# Reading side-chain edits in a minibinder for muconolactone Delta-isomerase

The target, muconolactone Delta-isomerase from Pseudomonadota: MLFLIHFEVTVPADTPTELKEQLRQGEHARAFEFIEAGKLRRIWRPVGTADTCCIWEADSLEELHAAVRSLPLYPYMKLSVTPLVEHPVAVAWKKEHGPMPAF

The starting binder, 83 residues long: QLPPNIKELDLSSISKDDVLEMKRQIAKKYGVEVGDLEMTRILEFKISDMLTVSFKSKKTGELFIVVVSKGRLKARRVSELDQ

Backbone model:
């Protein structure tokens, strides 16, 4: 199953710079583990924001919840989760032309 | 304040041999001298079973972070913040 996830992260303003960088590096490393596992499929910055938008693959809501909860910055996050199904345009394209164009 | 799933560890929590290996990996990857690196902070990410260990260059003040996960070490130079 695929999920569109929007993350808003608010680190406390008085967090020392070195500590913020360690948190960020831990978050990146955990995200890389999910990329390598084929779970975090796409990741972007919404234009004009410090937010994150991603496509996440999971086999259940319980798996998705455990994965997101394991992110180091989870306690500082607000999330919105939108479950996705294939769009009829994509189904028609694949039938007529083969795979969807790559990013 | 740290999130509840993250703990700062005392600098003595990592053996001297492991600290030296971390410094060697930074030095090899970025061309910094081992003797120029000072360990400054250790974070434990308990849910993901991960450590991050920060080092600072005495010469330049550059920050380096070693991530320890699943028995592997990955060293990274800290670039400009992009958050």
């Amino acid at each position: 199953m695929l999920f569109l996830i929007h993350f808003e992260v608010t680190v406390p303003a008085d967090t020392p710079t070195e500590l913020k960088e360690q948190l960020r590096q831990g978050e990146h490393a955990r995200a890389f583990e999910f990329i390598e596992a084929g779970k975090l499929r796409r990741i972007w910055r919404p234009v004009g924001t410090a937010d994150t938008c991603c496509i996440w693959e999971a086999d259940s809501l319980e798996e998705l919840h455990a994965a997101v909860r394991s992110l180091p910055l989870y306690p500082y996050m607000k999330l919105s989760v939108t479950p996705l199904v294939e769009h009829p345009v994509a189904v028609a394209w694949k039938k007529e032309h083969g795979p969807m164009p790559a990013f | 304040q740290l999130p509840p799933n993250i703990k700062e560890l005392d600098l003595s929590s990592i053996s001297k041999d492991d600290v030296l290996e971390m410094k060697r990996q930074i030095a090899k990857k970025y061309g910094v001298e081992v003797g120029d690196l000072e360990m400054t902070r250790i974070l434990e990410f308990k849910i993901s079973d991960m450590l991050t260990v920060s080092f600072k260059s005495k010469k330049t003040g550059e920050l380096f972070i070693v991530v320890v996960s699943k028995g592997r070490l990955k060293a990274r130079r800290v670039s400009e913040l992009d958050q």

The site is a mostly helical surface running from the target's Glu18 to Glu36, together with its Ser70, Pro72, Pro75 and Tyr76. Charged and polar side chains mingle here with nonpolar ones such as its Leu19, Leu23 and Ala29. The binder meets them with a sheet of strands and nearby loops.

All structures and effects described here come from a model's predictions, and none is measured. Each mutant carries edits to the binder and is compared with the parent, the best design so far.

## Mutant 1

What happens with Ile65 to Val and Ser79 to Asn?

Result: The mutant is about as likely to bind, by the model, and the parent stays. On strand 4, the shorter Val65 loses the target's Glu21 but still reaches its Gln22 and Gln25, which may be enough. Loop residue Asn79 only grazes the target.

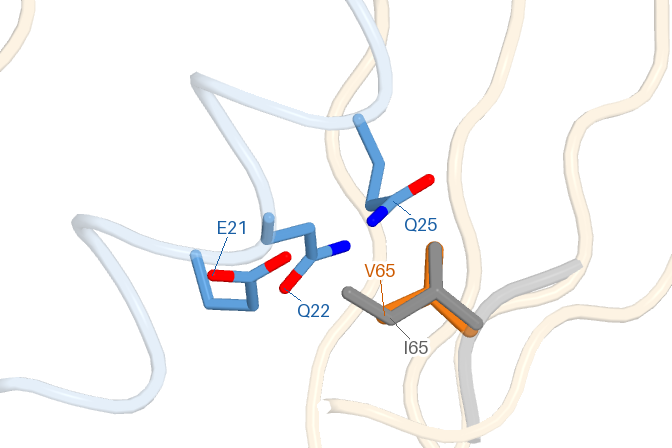
Ile65 to Val beside the target's Glu21, Gln22 and Gln25, with the old side chain gray, the new one orange and target residues blue. These views use one predicted model apiece and draw its polar contacts as dashes; the text goes by what most predictions agree on, which may be fewer bonds.

## Mutant 2

How does the binder fare with Leu43 to Asn, Ser69 to Asn and Gln83 to Glu?

Result: The edits are predicted to destabilize the complex and are dropped. In the parent, Leu43 on strand 2 lies against the target's Leu19, Gln22 and Leu23, while Ser69 hydrogen bonds to its Glu33 and Gln83 is peripheral. A polar amide may suit those leucines poorly, but the mutant cannot be placed reliably enough to check.

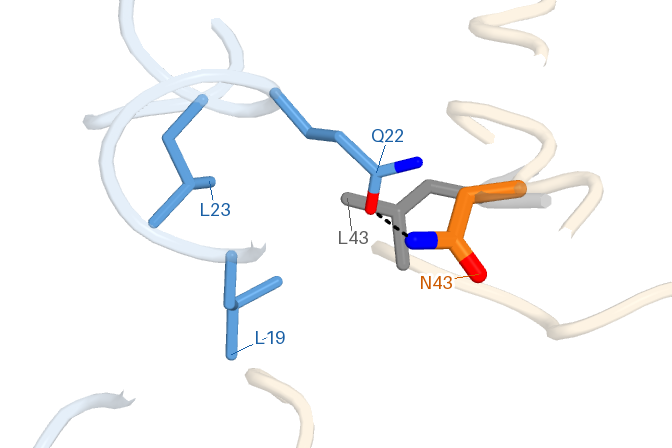
Leu43 to Asn, with the target's Leu19, Gln22 and Leu23.

## Mutant 3

Do Ile42 to Val, Leu81 to Phe and Gln83 to Met make a difference?

Result: Predicted stability is essentially unchanged, so the parent remains. All three original residues merely brush the target. Val42 still skims its Gln22, while Phe81 and Met83 make no lasting contact, so little seems to be at stake.

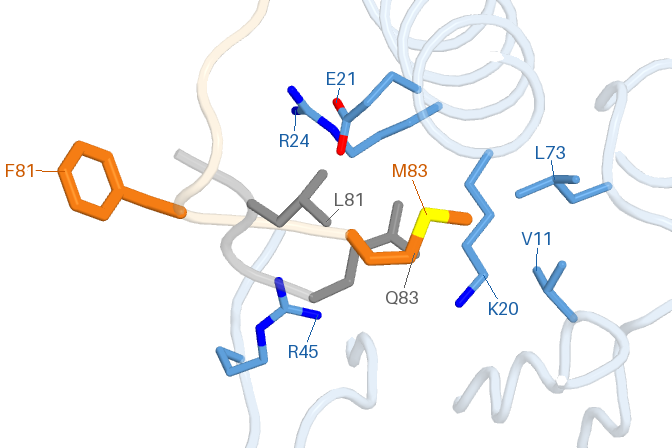
Leu81 to Phe and Gln83 to Met, with target residues including Glu21, Arg24 and Arg45.

## Mutant 4

What follows from Arg41 to Lys, Leu63 to Ile and Ile65 to Ala?

Result: By the model, this mutant is far less likely to bind, and it is discarded. The parent's Arg41 touches the target's Leu19 and Gln22, Leu63 covers its Glu18, and Ile65 spans its Glu21, Gln22 and Gln25. The new arrangement is uncertain, but alanine plausibly leaves a gap that valine did not.

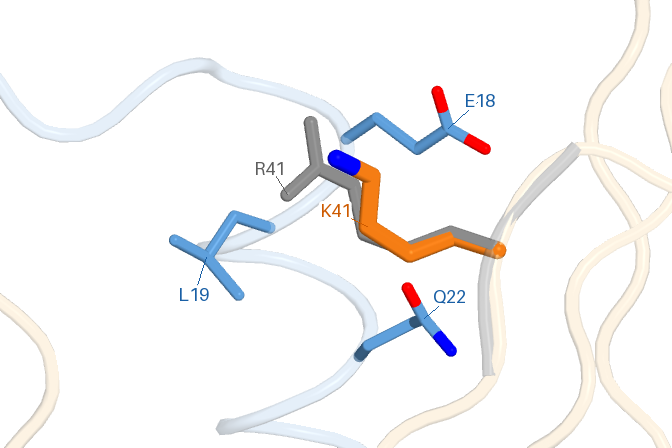
Arg41 to Lys laid onto the parent's pose, with the target's Glu18, Leu19 and Gln22.

## Mutant 5

What do Pro3 to Val, Thr52 to Glu and Leu63 to Ile do together?

Result: A large destabilization is predicted, and the parent is kept. Pro3 normally rests on the target's Pro75 and Tyr76, and Leu63 on its Glu18. Thr52, on strand 3, hydrogen bonds to the target's Gln22 through both backbone and side chain. Glutamate may be too long for that close pairing, though no dependable structure emerges.

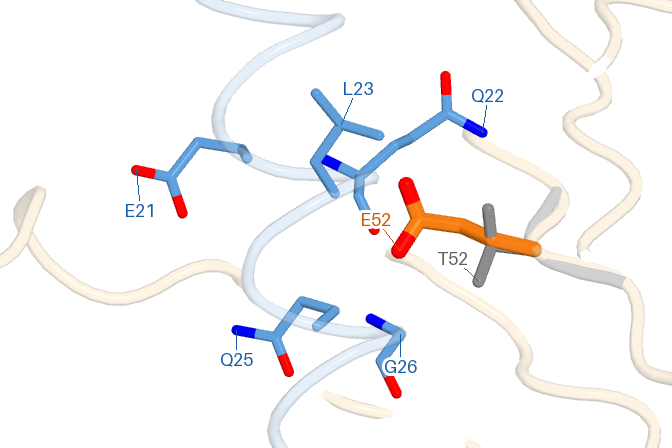
Thr52 to Glu laid onto the parent's pose, with target residues including Gln22, Gln25 and Gly26.

## Mutant 6

How about Ile6 to Pro, Met50 to Phe and Leu81 to Ile?

Result: Binding becomes less likely, by the model, so none is retained. The parent's Ile6 meets the target's Leu23 and Pro72, and Met50 stretches across its Gly26, Ala29 and Arg30. Proline could disrupt strand 1, or a rigid ring could fit worse than flexible methionine. The mutant's position is too uncertain to tell.

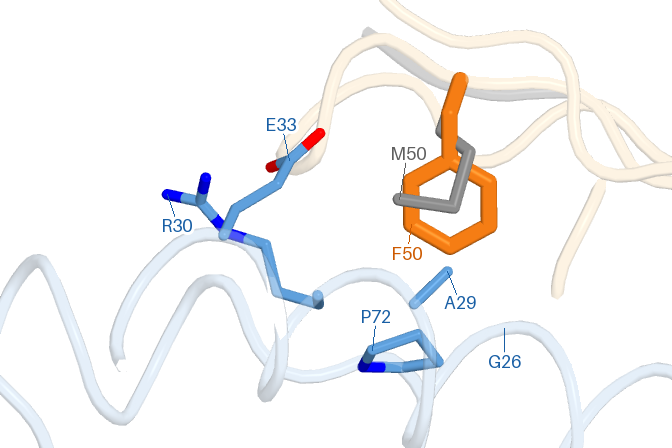
Met50 to Phe, with target residues including Gly26, Ala29 and Arg30.

## Mutant 7

What is the effect of Pro3 to Glu, Phe45 to Arg and Leu81 to Phe?

Result: These edits are predicted to destabilize the complex severely and are set aside. The model finds no convincing placement. Phe81 was tolerated in mutant 3, so suspicion falls on the new charges. They replace Pro3, beside the target's Pro75 and Tyr76, and Phe45, against its nonpolar Leu23, Gly26 and Pro72.

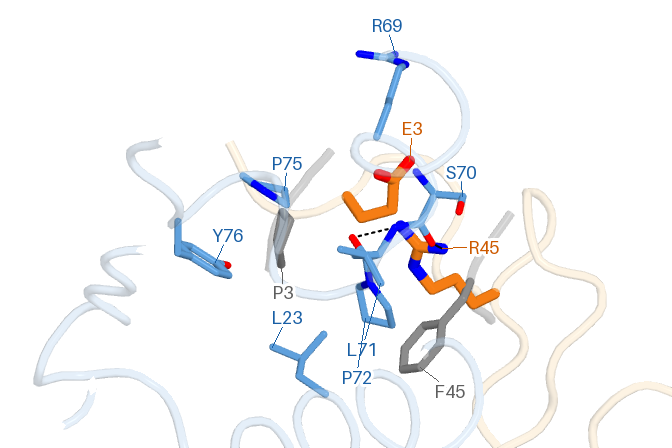
Phe45 to Arg and Pro3 to Glu, with target residues including Leu23, Pro72, Pro75 and Tyr76.

## Mutant 8

Where do Gln1 to Met, Arg76 to Met and Ser79 to Ala lead?

Result: The modelled likelihood of binding holds about level, and the parent stays. Met1 keeps the backbone hydrogen bond to the target's Tyr76, which needs no particular side chain. Binder position 76 trades the target's Phe32 for its Gln25, and Ala79 makes no steady contact. The target's Glu18 gains a salt bridge from Lys56 but loses hydrogen bonds from Thr40 and Ser54.

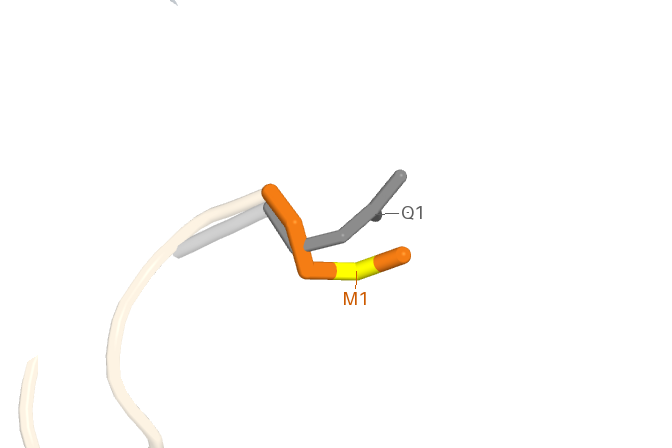
Gln1 to Met, with no target residue close enough to be drawn.

## Mutant 9

What comes of pairing Met50 to Leu with Thr52 to Glu?

Result: The pair is much less likely to bind, by the model, and is dropped. Both edits alter strand 3 where it faces the target's Gln22, Gly26, Ala29 and Arg30, and the mutant has no trustworthy pose. Glu52 also appeared in mutant 5, which strengthens the suspicion against it without isolating it.

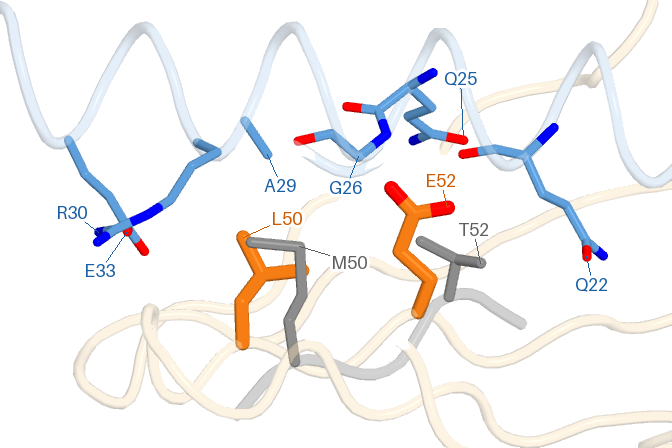
Thr52 to Glu and Met50 to Leu, with target residues including Gln22, Gly26, Ala29 and Arg30.

## Mutant 10

How does strand 2 respond to Thr40 to Lys, Arg41 to Thr and Phe45 to Met?

Result: The edits are predicted to stabilize the complex, and this mutant becomes the parent. Lys40 gives up the hydrogen bond to the target's Glu18, but Thr41 supplies one and preserves the backbone bond to its Gln22. Met45 covers the target's Leu23, Gly26 and Pro72, as phenylalanine did, and Ile47 gains contact with its Arg69. Threonine's short hydroxyl side chain may help, though the credit is shared.

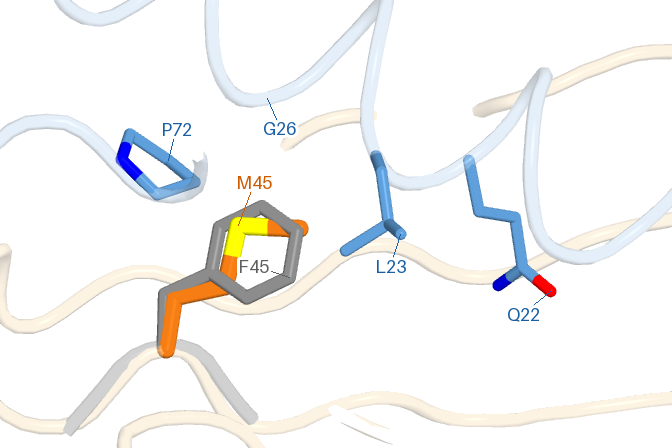
Phe45 to Met, with the target's Gln22, Leu23, Gly26 and Pro72.

## Mutant 11

What do the loop edits Pro4 to Asp and Ser48 to Thr bring?

Result: By the model, the mutant is more likely to bind, and both edits carry forward. The contacts do not explain why. Asp4 leaves the target's Pro75. Thr48 stays against its Arg30 but lacks serine's hydrogen bond to the backbone of its Ser70, and Met45 loses the target's Leu23 and Gly26.

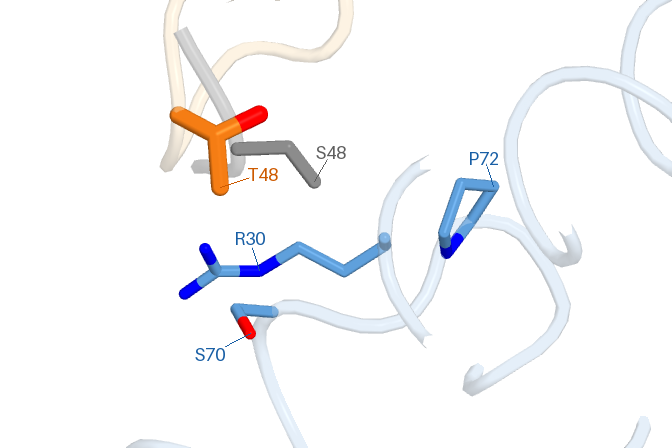
Ser48 to Thr, with the target's Arg30, Ser70 and Pro72.

## Mutant 12

What happens with Ile6 to Arg and Thr41 to Ser?

Result: Strong destabilization is predicted, so the parent stands. Arg6 still touches the target's Leu23 and adds a hydrogen bond to its Tyr76. However, Pro3 loses the target's Pro75 and Tyr76, and Leu2 shifts off its Leu19. Ser41 still hydrogen bonds to the target's Glu18 and Gln22, so the long, charged arginine unsettling the binder's N-terminus seems the likelier cause.

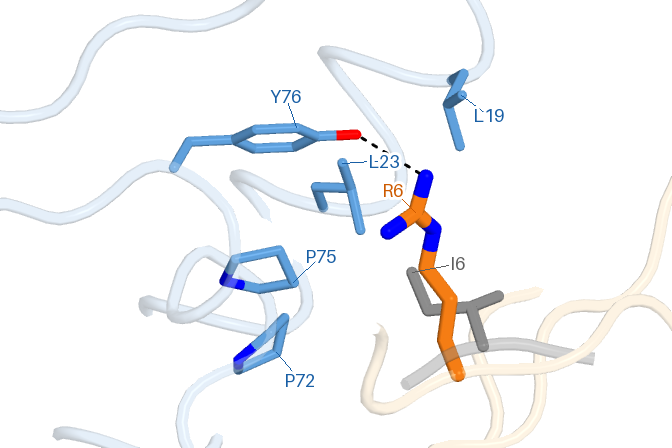
Ile6 to Arg, with target residues including Leu23, Pro75 and Tyr76.

## Mutant 13

How do Thr48 to Ser and Ser54 to His work out?

Result: This mutant is far less likely to bind, by the model, and is discarded. Ser48 keeps contact with the target's Arg30. His54, on strand 3, hydrogen bonds to the target's Gln25 instead of its Glu18. Thr41 also loses its bond to the target's Glu18, and Thr52 its side-chain bond to the target's Gln22. The bulky ring may crowd this polar network.

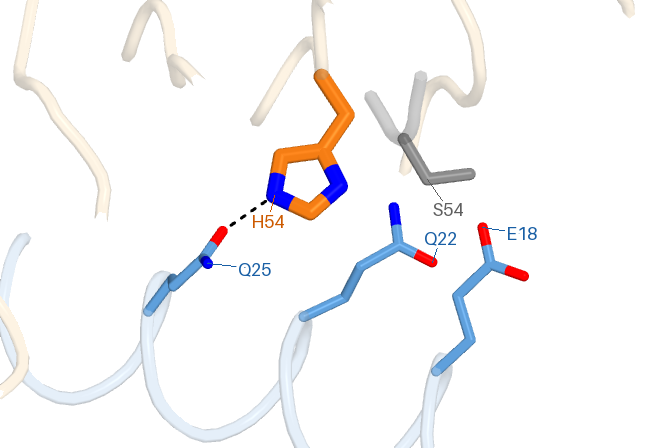
Ser54 to His, with the target's Glu18, Gln22 and Gln25.

## Mutant 14

What changes with Ile6 to Val, Ile47 to Pro and Met50 to Gln?

Result: The complex is predicted to be less stable, and the parent remains. Val6 keeps the target's Leu23, but Pro47 loses its Arg69. Gln50 hydrogen bonds to the backbone of the target's Gly26 while leaving its Ala29 and Arg30. Thr41 and Ser54 lose their bonds to the target's Glu18. The new bonding apparently fails to repay these losses.

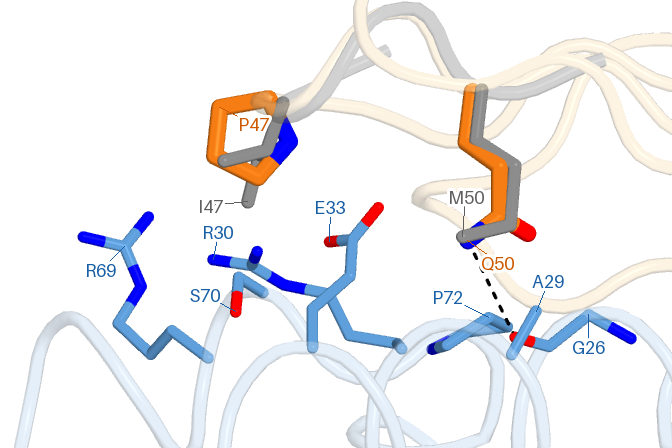
Met50 to Gln and Ile47 to Pro, with target residues including Gly26, Ala29, Arg30, Arg69 and Ser70.

## Mutant 15

What follows from Asn5 to Glu, Ile6 to Val and Ile65 to Leu?

Result: The modelled chance of binding falls sharply, and the edits are dropped. The parent's Asn5 hydrogen bonds to the backbone of the target's Pro72, a donor role glutamate cannot fill. Ile6 meets the target's Leu23. Leu65 lacks the branch near the backbone that isoleucine and valine share, which may matter against the target's Gln22 and Gln25. No reliable structure distinguishes these possibilities.

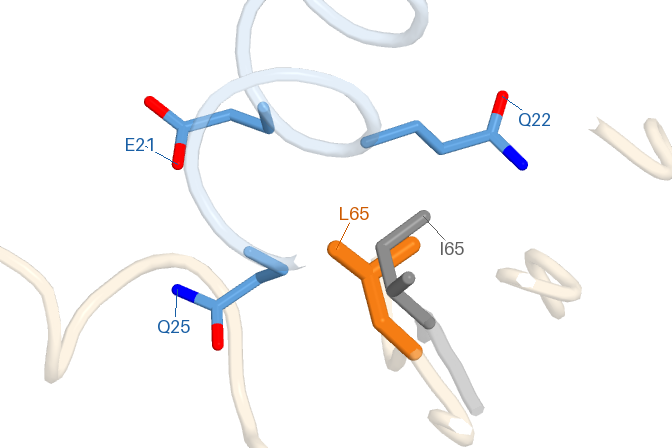
Ile65 to Leu, with the target's Glu21, Gln22 and Gln25.

## Mutant 16

How does strand 4 take Leu63 to His and Val67 to Leu?

Result: The pair is predicted to destabilize the complex greatly, and the parent is kept. Leu63 lies against the target's Glu18, and Val67 against its Gln25 and Ala29. A polar ring or a longer side chain might spoil this close fit, but the mutant's placement is unresolved.

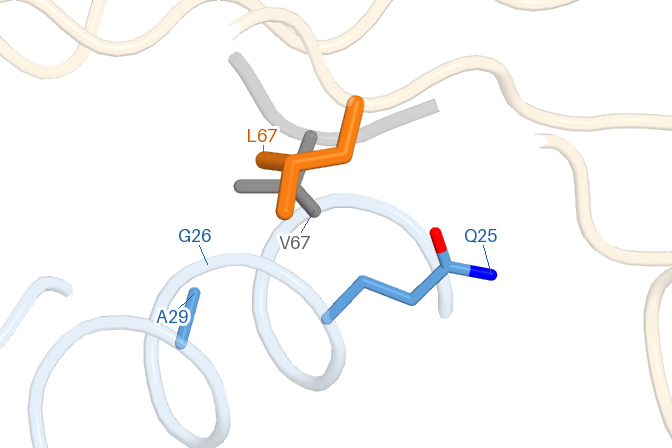
Val67 to Leu, with the target's Gln25, Gly26 and Ala29.

## Mutant 17

What do Lys56 to Arg and Val78 to Ala do?

Result: They make binding more likely, by the model, and this mutant is the new parent. Arg56, on strand 3, just reaches the target's Glu18. Ala78 keeps contact with its Glu21, which now also meets Leu63 and hydrogen bonds to the backbone of Ser79. The smaller alanine may let the loop settle closer, although Arg76 now sits near the target's like-charged Arg24.

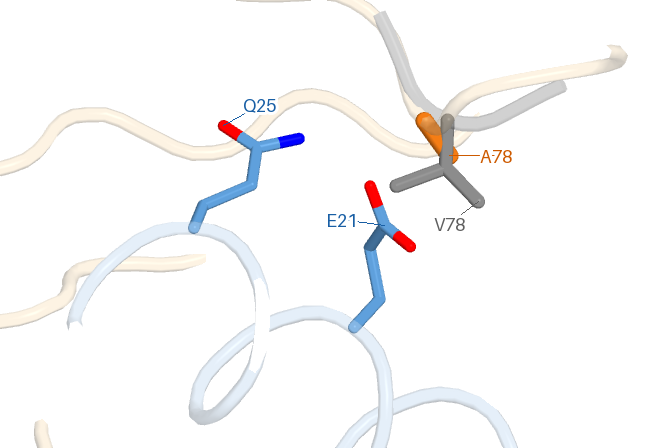
Val78 to Ala, with the target's Glu21 and Gln25.

## Mutant 18

What is the effect of Thr41 to Ser and Met45 to Phe?

Result: Predicted stability barely moves, so the parent stays. Ser41 hydrogen bonds to the target's Glu18 and Gln22, and Phe45 touches its Leu23 as well as Pro72. Arg56 forms a salt bridge with the target's Glu18, while Met50 loses its Ala29 and Arg30. Serine's tolerance here further points to Arg6 in mutant 12.

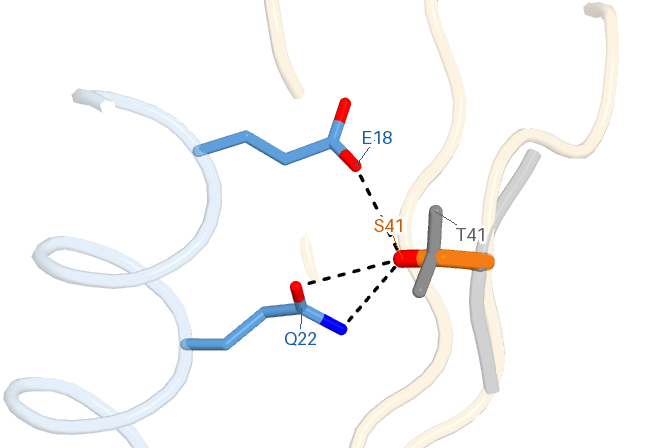
Thr41 to Ser, with the target's Glu18 and Gln22.

## Mutant 19

How do Asp10 to Pro, Thr41 to Ser and Ile47 to Asp fare?

Result: The mutant is less likely to bind, by the model, and is not kept. Position 10 makes no steady contact either way, and Ser41 bonds as in mutant 18. Ile47 lay against the target's Arg69 and Ser70, whereas Asp47 only grazes that arginine despite its opposite charge. Thr48 also loses the target's Arg30. Lost loop packing is a plausible cause.

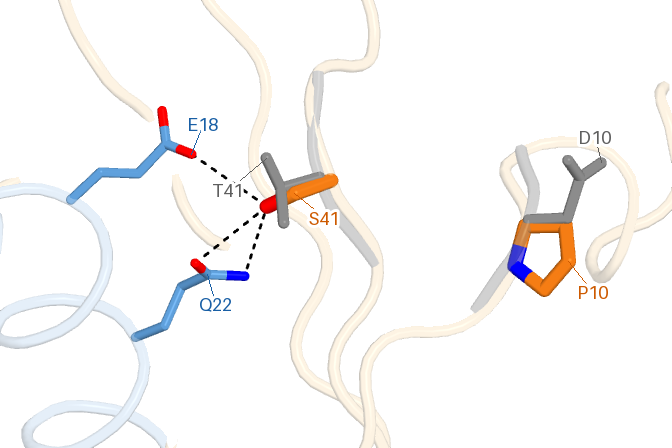
Thr41 to Ser and Asp10 to Pro, with the target's Glu18 and Gln22.

## The final design

Mutant 17 is the best overall: QLPDNIKELDLSSISKDDVLEMKRQIAKKYGVEVGDLEMKTILEMKITDMLTVSFRSKKTGELFIVVVSKGRLKARRASELDQ

It carries Pro4 to Asp, Thr40 to Lys, Arg41 to Thr, Phe45 to Met, Ser48 to Thr, Lys56 to Arg and Val78 to Ala. By the model, it is far more likely to bind than the starting design, and its interface is predicted with confidence.

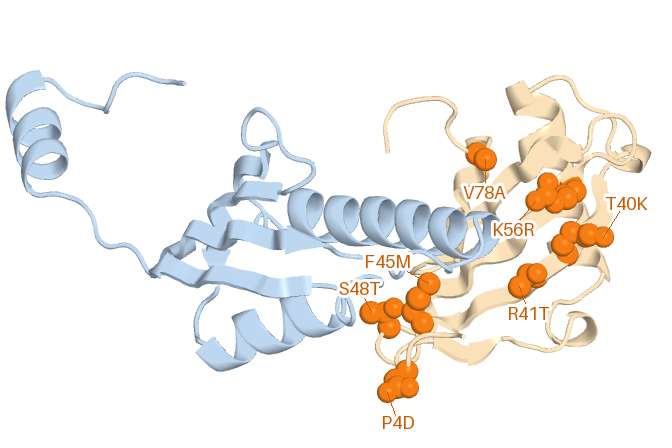
The final complex, with the target pale blue, the binder pale orange and side chains that differ from the start shown as orange spheres.

## What this target wants

Because edits came in groups, these preferences are inferences.

Around the target's Glu18 and Gln22, the predictions favor small hydroxyl side chains: threonine or serine at binder position 41, Thr52 and Ser54. They disfavor mutants with glutamate at 52 or histidine at 54.

Along the same helix, they favor closely fitted nonpolar binder residues: Leu43, Met50, Leu63, isoleucine or valine at 65, and Val67. Alanine at 78 accompanies added contact with the target's Glu21.

Near the target's Leu23, Arg69, Ser70, Pro72 and Pro75, they favor the binder's Pro3, Ile6, methionine or phenylalanine at 45, Ile47 and Thr48, with Asn5 as a hydrogen bond donor. Charges at 3, 5, 6, 45 and 47 appear only in mutants predicted to be less stable. Binder positions 1, 42, 79, 81 and 83 look more forgiving.

Above all, the predictions favor avoiding edits that gain a polar contact at the cost of nonpolar packing or the hydrogen bonds around the target's Glu18 and Gln22.